# Mutating a nanobody against a wheat glutathione S-transferase

The target is the C-terminal domain of glutathione S-transferase 2 from Triticum aestivum.

Target sequence: GIEELAMVDVWTEVEAQQYYPAISPVVFECIIIPFIIPGGGAAPNQTVVDESLERLRGVLGIYEARLEKSRYLAGDSISFADLNHIPFTFYFMTTPYAKVFDEYPKVKAWWEMLMARPAVQRVCKHMPTEF

Starting nanobody, numbered sequentially along its chain: QVQLQESGGGLVQAGGSLRLSCAASGRTISDFVMGWFRQAPGKEREFVATITVPVGLKYYTDSVKGRFTISRDNAKNTVYLQMNSLKPDDTAVYYCAAIDYSKGTRLREEDADYWGQGTQVTVSS

Predicted structure:
Amino acid sequence: GIEELAMVDVWTEVEAQQYYPAISPVVFECIIIPFIIPGGGAAPNQTVVDESLERLRGVLGIYEARLEKSRYLAGDSISFADLNHIPFTFYFMTTPYAKVFDEYPKVKAWWEMLMARPAVQRVCKHMPTEF
Amino acid sequence: QVQLQESGGGLVQAGGSLRLSCAASGRTISDFVMGWFRQAPGKEREFVATITVPVGLKYYTDSVKGRFTISRDNAKNTVYLQMNSLKPDDTAVYYCAAIDYSKGTRLREEDADYWGQGTQVTVSS
């Protein structure tokens, strides 16, 4: 209904404004720069990584509280508001910092639930893992 | 204390194949970003390939893409480099290297904590 569509809009915006800015600098420093950018071979900028992880913990805490009350971010059914998290979260999980999710059991369970779905697995199979 | 031991090197004709193995002892390879470097006579040691943890992203130097495949077998505590379509320019001593993934996701020569002793690969024309 209209209430569900409004919640999808809200949580899609939370991903864009809060989640993505918190998680993407870790992925850029740890995955994109070292593997994709020629001559970008410096070690990750640890100050950037540490600041971004602190911000991410704050965002994951908000997600934890939401997921205590709701099966998916926008309600009882999976929606675009969940699925738009997949690209950067997929790569974040390949970094040594993946264990941050262990601090947020509902968020970790939510991610595992998304990754268990065959449609999600099919999308992830096409994400580049060789560079 | 971690020890790396390469094997599988040898003499092969151009166009042939070899599989290098790097057996680790002391700790599980699931703790490490691992990879291969090579050093041709009179040249500096150069990066060849790396495989990360936990998911296993792979990265190759341009000259080996499509011909070499890095892989790992956690049960055997071993990393492999499958080398196909070998060329005389691939002649080198090949070294296995590792860095604890807690130190980073990228294996650079200057950052590697552990090295094998090397195995010679010679590709004849």

Every structure and binding outcome here comes from computation rather than experiment.

## 1. Arg106 to Lys

Does changing the binder's Arg106 to Lys, in CDR3, raise binding? It doesn't; predicted binding is flat, and the starting design remains our reference, the best so far.

Arginine rests against target Pro34 and Gly41 and hydrogen-bonds to the Gly41 backbone. Lysine bonds to the Pro34 backbone instead and lies against Pro34 and Phe35. One flexible, positive side chain seems able to stand in for another.

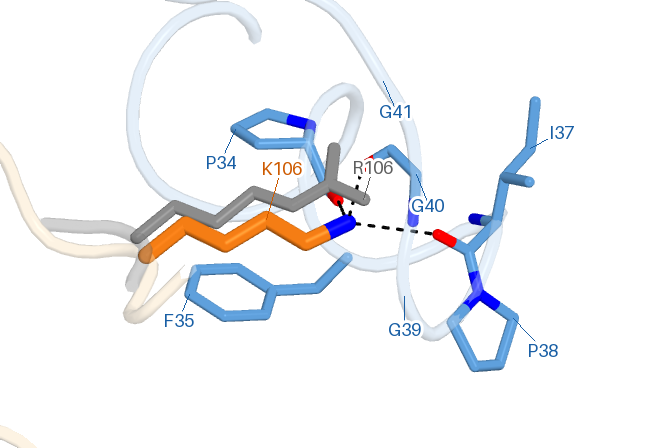
Arg106 to Lys, with the old side chain gray, the new one orange, and target residues, including Pro34, Phe35 and Gly41, blue. Only one of the repeated predictions is pictured each time, with dashes for its possible hydrogen bonds; a bond that most other predictions lack is treated as absent in the text.

## 2. Lys58 to Thr

With Lys58 changed to Thr in CDR2, does the binder hold on as well as before? No, it is predicted to hold less well.

Lys58 pairs its backbone with target Thr129 and Phe131 and forms a salt bridge with Glu130. Short, neutral threonine cannot make that bridge, a plausible cause, though its own placement is too uncertain to tell.

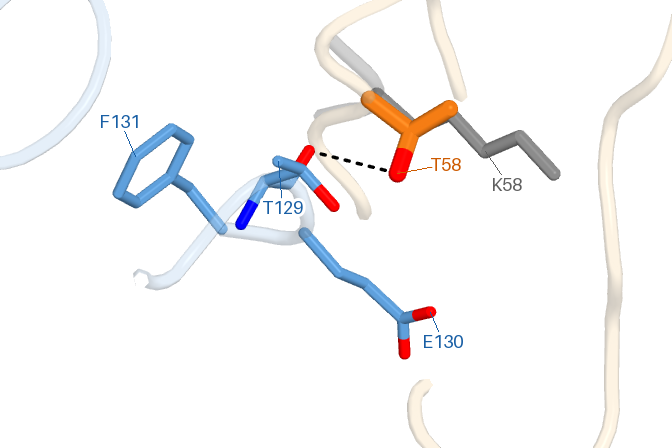
Lys58 to Thr beside target Thr129, Glu130 and Phe131.

## 3. Leu57 to Glu and Tyr59 to Leu

Does a CDR2 mutant with Leu57 to Glu and Tyr59 to Leu grip more tightly? Seemingly not; its predicted grip loosens sharply.

Leu57 nestles among target Ile31, Thr94, Thr129 and Phe131, while Tyr59 meets Phe35 and Phe131. Neither replacement can be placed reliably. Adding a charge or removing a ring could each harm this largely nonpolar patch, and we cannot apportion the blame.

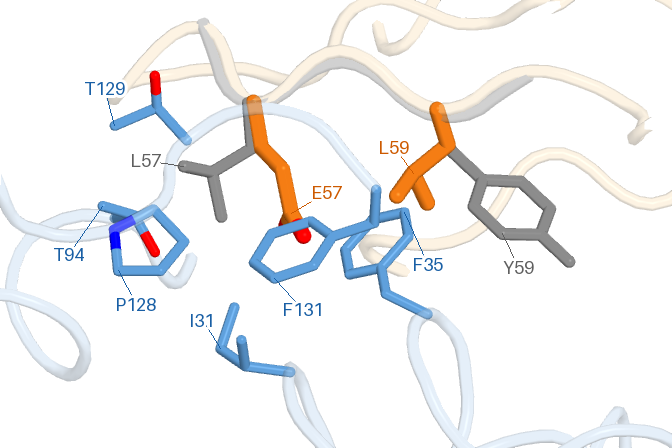
Leu57 to Glu and Tyr59 to Leu, overlaid on the reference pose near target Ile31, Phe35 and Phe131.

## 4. Leu57 to Lys

What is your call on binder Leu57 to Lys: keep, cut or indifferent? Cut; predicted binding is far worse.

There is no dependable geometry for the lysine. Still, both charges have now fared badly here, this one alone, suggesting that the surface around target Ile31 and Phe131 needs a hydrophobic partner.

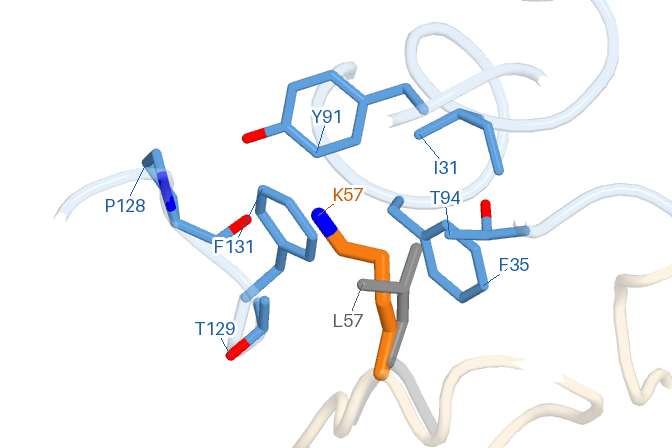
Leu57 to Lys, overlaid on the reference pose near target Ile31, Thr94 and Phe131.

## 5. Pro54 to Ala

Would you say Pro54 to Ala, in CDR2, raises binding? It doesn't; computed binding is level, so proline stays.

Proline leans on target Thr94, whereas alanine only grazes Met93. Apparently neither that contact nor the ring's rigidity matters much.

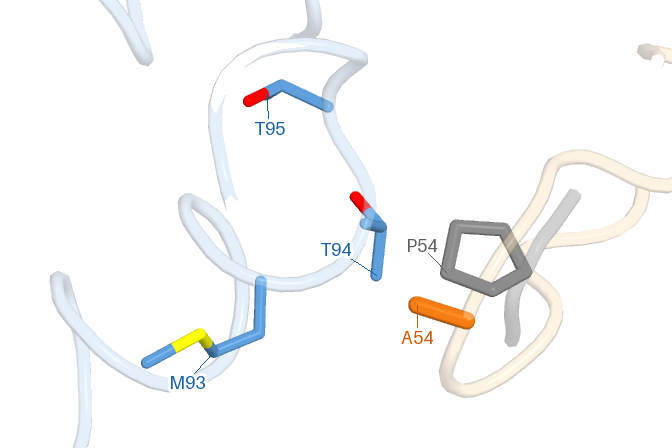
Pro54 to Ala beside target Met93, Thr94 and Thr95.

## 6. Thr50 to Pro

Does the binder hold on just as well with Thr50 changed to Pro, in CDR2? No, its modelled hold is far weaker.

Threonine merely brushes target Phe35, and proline's position is uncertain, so contacts do not explain the loss. Proline restricts the backbone and lacks an amide hydrogen, so it may distort the strand supporting CDR2.

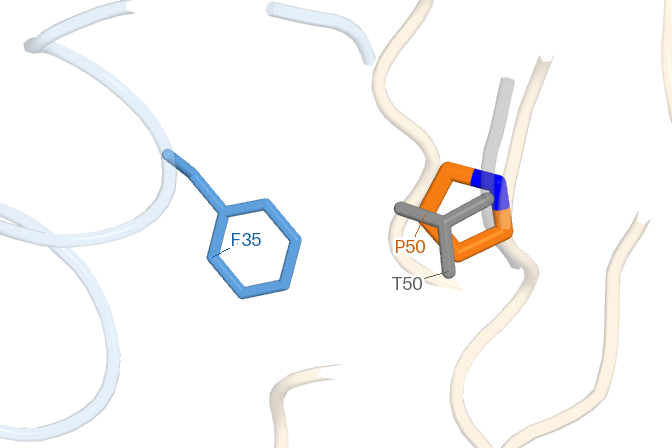
Thr50 to Pro near target Phe35.

## 7. Thr52 to Val and Tyr101 to Phe

Do Thr52 to Val in CDR2 and Tyr101 to Phe in CDR3 tighten the grip? Seemingly yes; the predicted gain is large, and this mutant becomes the reference.

Neither residue at 52 touches the target consistently. Tyr101 lies against target Pro96, and phenylalanine meets Thr95 too. Elsewhere, binder Arg106 gains contact with target Ile33, while binder Leu57 loses Ile31 and Phe131, and binder Thr105 loses Thr95. Both mutations remove a hydroxyl, perhaps making burial easier, but this mutant cannot separate their effects.

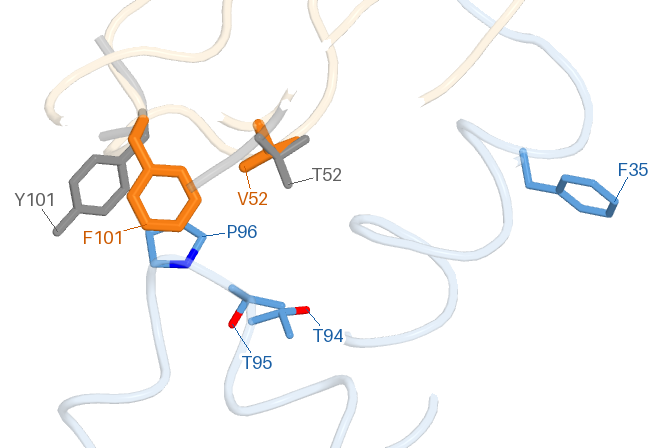
Thr52 to Val and Tyr101 to Phe with target Phe35, Thr94, Thr95 and Pro96.

## 8. Phe101 to Tyr and Arg106 to Lys

Keep, cut or indifferent for Phe101 to Tyr with Arg106 to Lys, both in CDR3? Cut; predicted binding worsens.

Tyrosine retains the ring's packing and adds hydrogen bonds to the backbone of target Thr94 and Thr95. In this reference, Arg106 bonds to the target backbone at Glu29 and Ala42; lysine bonds at Gly40 instead. Binder Phe47 and Tyr59 also lose contacts. Since lysine alone was neutral earlier, suspicion falls on tyrosine, without proof.

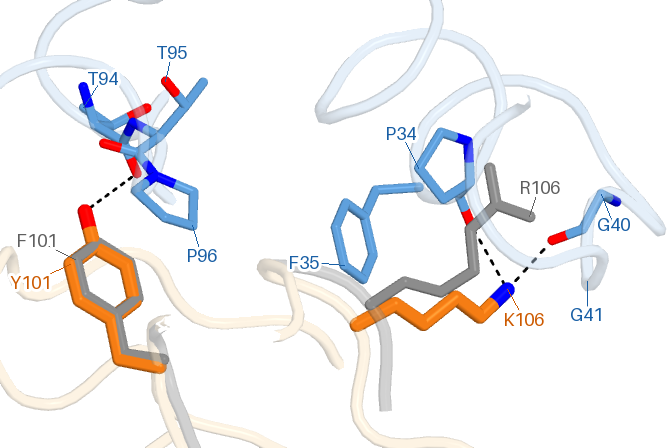
Phe101 to Tyr and Arg106 to Lys with target Pro34, Gly40, Thr95 and Pro96.

## 9. Phe101 to Gly and Thr105 to Asn

Does pairing Phe101 to Gly with Thr105 to Asn in CDR3 raise binding? It doesn't; it lowers the predicted binding.

Glycine gives up the ring that covers target Thr95 and Pro96, and hardly reaches Pro96. Asparagine trades threonine's hydrogen bond to the target's Cys30 backbone for one to the Thr94 backbone. Lost packing, a looser loop or the relocated bond could each contribute.

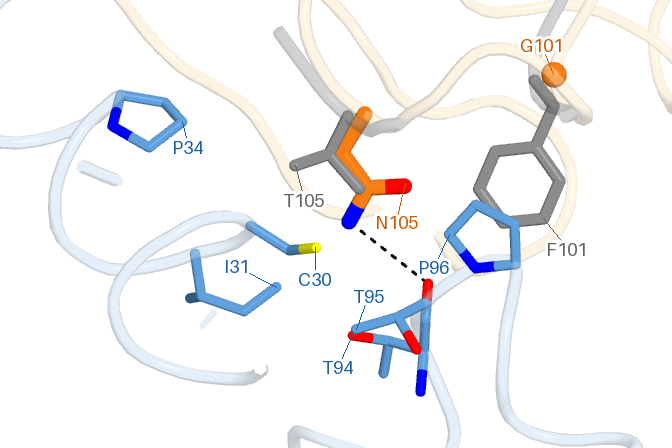
Phe101 to Gly and Thr105 to Asn with target Cys30, Thr94, Thr95 and Pro96.

## 10. Val55 to Thr

After Val55 to Thr in CDR2, does the binder still hold on as well? Yes, about as well in the prediction, and the reference keeps valine.

Both side chains sit against target Thr94. They share a branched shape, and the added hydroxyl finds no bonding partner on the target, which fits the tie.

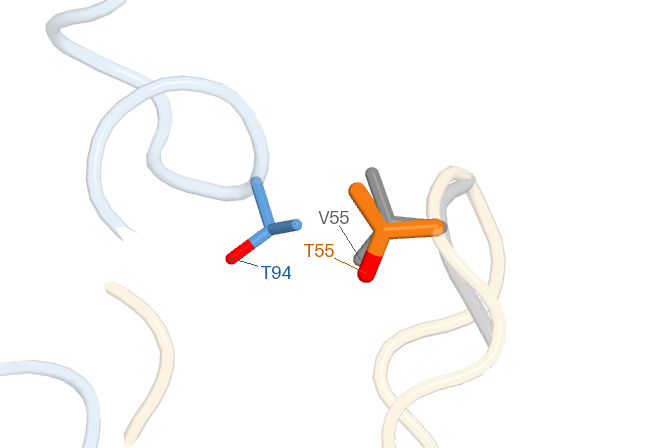
Val55 to Thr beside target Thr94.

## 11. Arg108 to Tyr

Does Arg108 to Tyr, in CDR3, give a tighter hold? Seemingly not; the modelled grip loosens.

Arginine bonds to the backbone of target Gly41 and lies along Ala42 and Ala43. Tyrosine covers more of this loop, bonding to the backbone at Gly40 and Ala42. However, binder Tyr59 loses its contacts with target Ile31 and Pro34, and binder Arg106 shifts a bond from Glu29 to Pro34. The local gains may be outweighed by those disturbances or the lost charge.

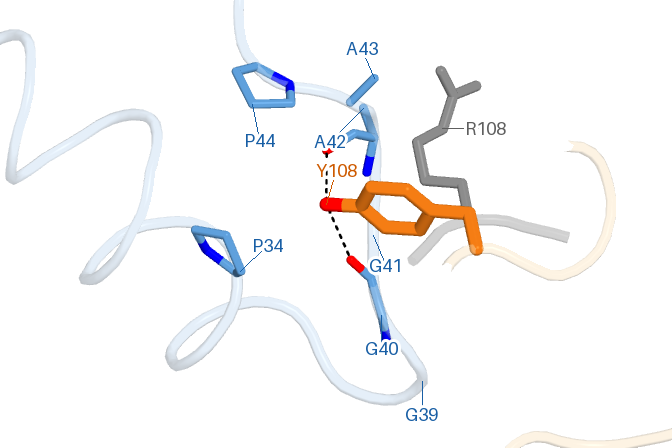
Arg108 to Tyr along the target stretch from Gly39 to Pro44.

## 12. Tyr59 to Phe

What is your call on Tyr59 to Phe, in CDR2? Keep; predicted binding improves, giving a new reference.

The ring still meets target Pro34, Phe35 and Phe131, but the hydrogen bond to the Ile31 backbone disappears. Binder Thr105 gains packing against target Cys30, while binder Arg106 loses its bond to Glu29. In such nonpolar surroundings, stripping water from the hydroxyl may cost more than its bond repays.

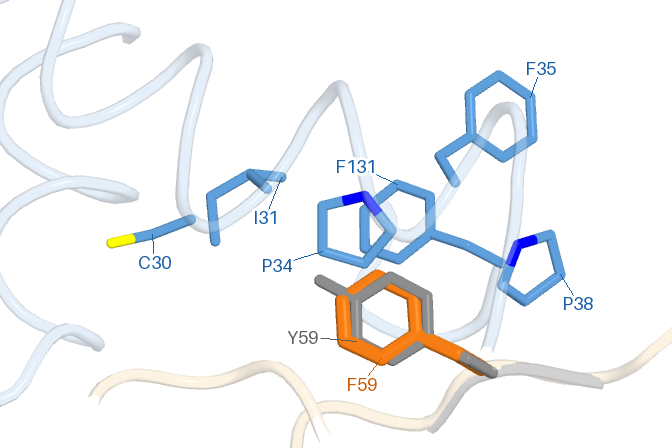
Tyr59 to Phe among target Ile31, Pro34, Phe35 and Phe131.

## 13. Val55 to Thr

With Phe59 in the binder, does Val55 to Thr raise binding? It does, by the computed result, and Thr55 joins the reference.

Threonine preserves valine's contact with target Thr94 and now also hydrogen-bonds to that residue's backbone. The bond was absent when this mutation was neutral, so it plausibly explains the gain. Perhaps Phe59 lets CDR2 settle a little differently.

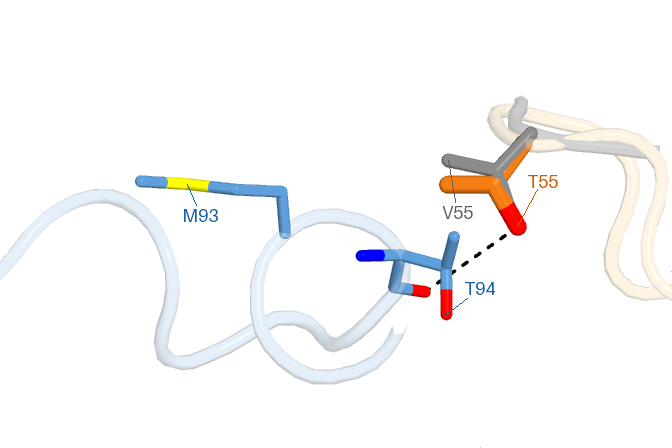
Val55 to Thr beside target Met93 and Thr94.

## 14. Phe101 to Tyr

Does the binder hold on as well with Phe101 to Tyr as its only new mutation? No, it is expected to hold less well.

Both rings cover target Thr95 and Pro96, and tyrosine again adds bonds to the Thr94 and Thr95 backbone. This comparison isolates the hydroxyl as unfavorable, possibly because it is costly to bury. Extra hydrogen bonds need not mean a better design.

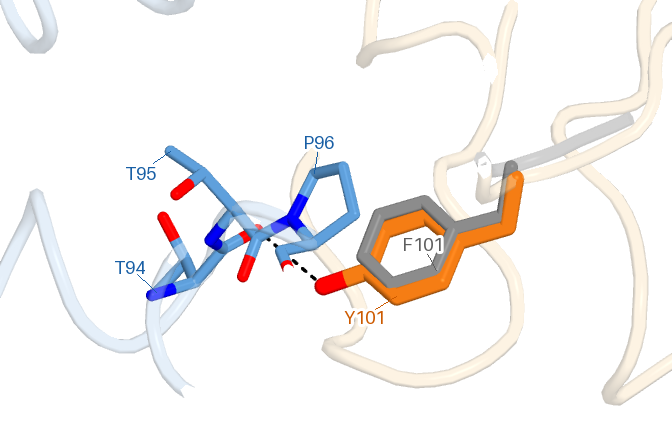
Phe101 to Tyr beside target Thr94, Thr95 and Pro96.

## 15. Gly104 to Tyr and Asp111 to Phe

Is the grip tighter with Gly104 to Tyr and Asp111 to Phe in CDR3? Seemingly not; it is predicted to be far looser.

Gly104 only skims target Pro96 and Tyr97, and Asp111 skims Pro44. The new tyrosine reaches Pro44 and the phenylalanine Ala43. Meanwhile, binder Phe47 loses target Pro38 and Gly39, and binder Thr55 loses its hydrogen bond. Either bulky ring might reshape CDR3 and unsettle the wider interface.

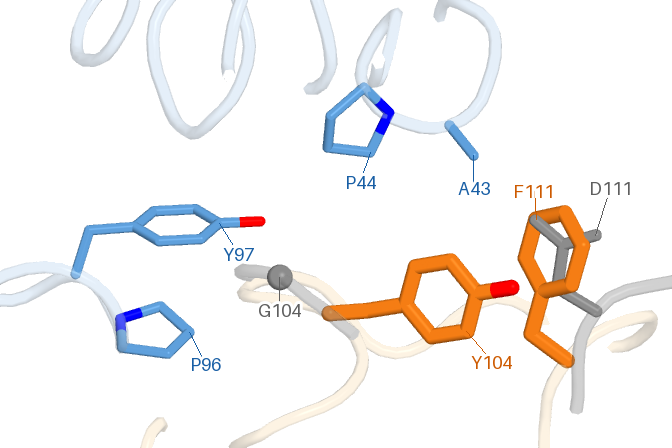
Gly104 to Tyr and Asp111 to Phe with target Ala43, Pro44, Pro96 and Tyr97.

## 16. Arg106 to Gln

Keep, cut or indifferent for binder Arg106 to Gln? Indifferent; predicted binding is flat, and arginine stays.

Arginine now touches target Pro34 and Pro44 and bonds to the backbone at Gly40 and Ala42. Glutamine retains only the Pro34 contact, so the charge and those bonds appear dispensable.

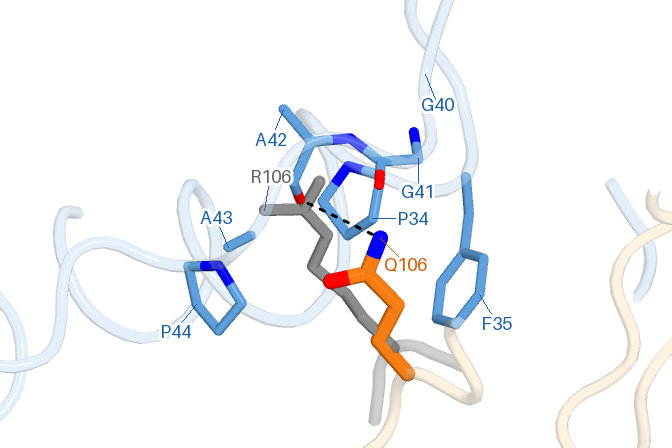
Arg106 to Gln near target Pro34, Gly40, Ala42 and Pro44.

## 17. Thr105 to Phe

Would you expect Thr105 to Phe, in CDR3, to raise binding? It doesn't; computed binding falls steeply.

Threonine fits against target Cys30 and Thr95 and bonds to the Cys30 backbone. Phenylalanine additionally reaches Ile31 and Pro96 but forfeits that bond, and binder Phe47, Thr55 and Phe59 all lose interactions. The ring is probably too large, wedging the partners apart.

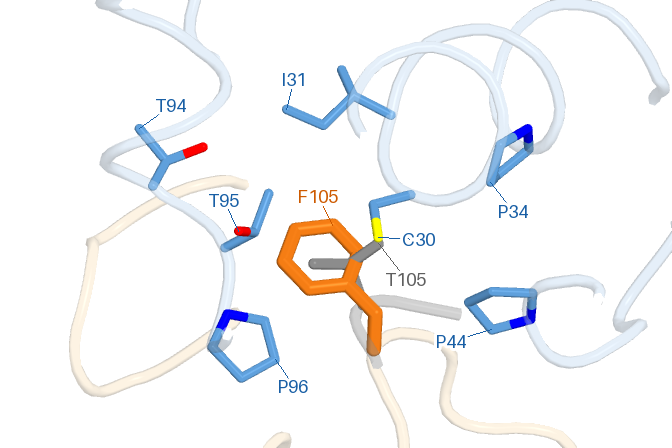
Thr105 to Phe among target Cys30, Ile31, Thr95 and Pro96.

## 18. Leu107 to Tyr

Does the binder hold on as before with Leu107 to Tyr, in CDR3? No, its predicted hold is much weaker.

Leucine scarcely reaches target Gly39, and tyrosine scarcely reaches Gly40, so direct contacts explain little. Elsewhere, binder Phe47 loses target Pro38, and binder Thr55 and Arg106 lose their bonds to Thr94 and Gly40, respectively. Leucine may help maintain the shape of CDR3.

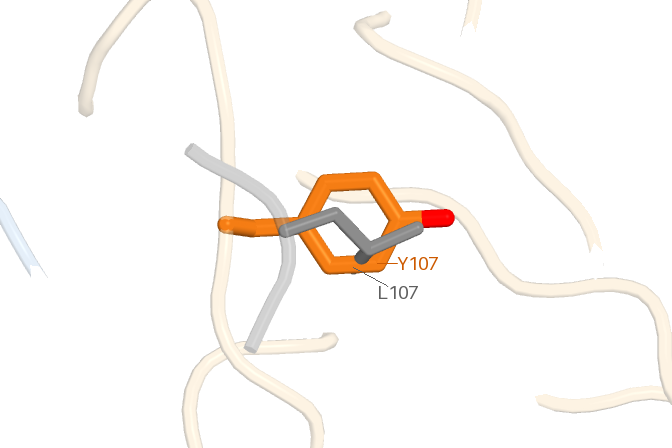
Leu107 to Tyr, with no target residue near enough to be drawn.

## What does this target want from a binder?

The best design is the mutant from trial 13, carrying Thr52 to Val, Val55 to Thr, Tyr59 to Phe and Tyr101 to Phe. It is predicted to bind far better than the start, with a confidently modelled interface.

Final sequence: QVQLQESGGGLVQAGGSLRLSCAASGRTISDFVMGWFRQAPGKEREFVATIVVPTGLKFYTDSVKGRFTISRDNAKNTVYLQMNSLKPDDTAVYYCAAIDFSKGTRLREEDADYWGQGTQVTVSS

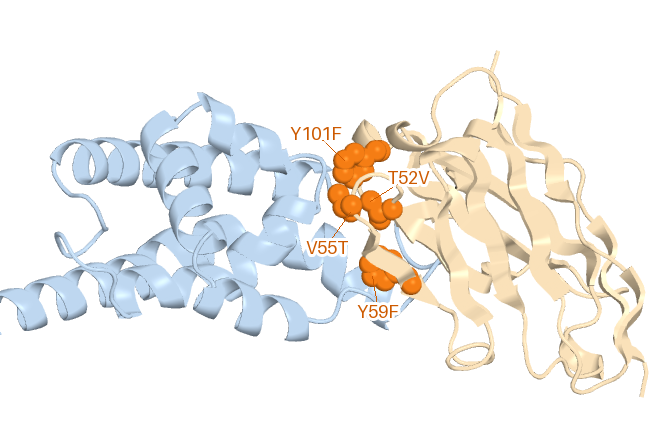
The final complex, with the target pale blue, the binder pale orange and the side chains that differ from the start as orange spheres.

Around CDR2, the predictions favor a hydrophobic Leu57, which in the final model meets target Ile31, Thr129 and Phe131, and a positive Lys58 opposite target Glu130. The backbones of binder Lys58 and Tyr60 pair with the target's tail. With Phe59 present, they also favor threonine at 55, bonding to target Thr94.

At binder positions 59 and 101 they prefer phenylalanine to tyrosine, the first against target Pro34, Phe35 and Phe131, the second against Thr95 and Pro96. They favor keeping a small Thr105 bonded to target Cys30, and Arg108 along the target's glycine-rich loop, which framework Phe47 also touches. Binder positions 54 and 106 tolerate the replacements tried alone, while the contribution of Val52 remains unresolved.

The predictions argue against charge at binder position 57, proline at 50, and aromatic bulk at 105, 107, 108, or 104 and 111 together. Those larger rings all come with interactions lost elsewhere, so judge a new contact by what happens across the whole interface.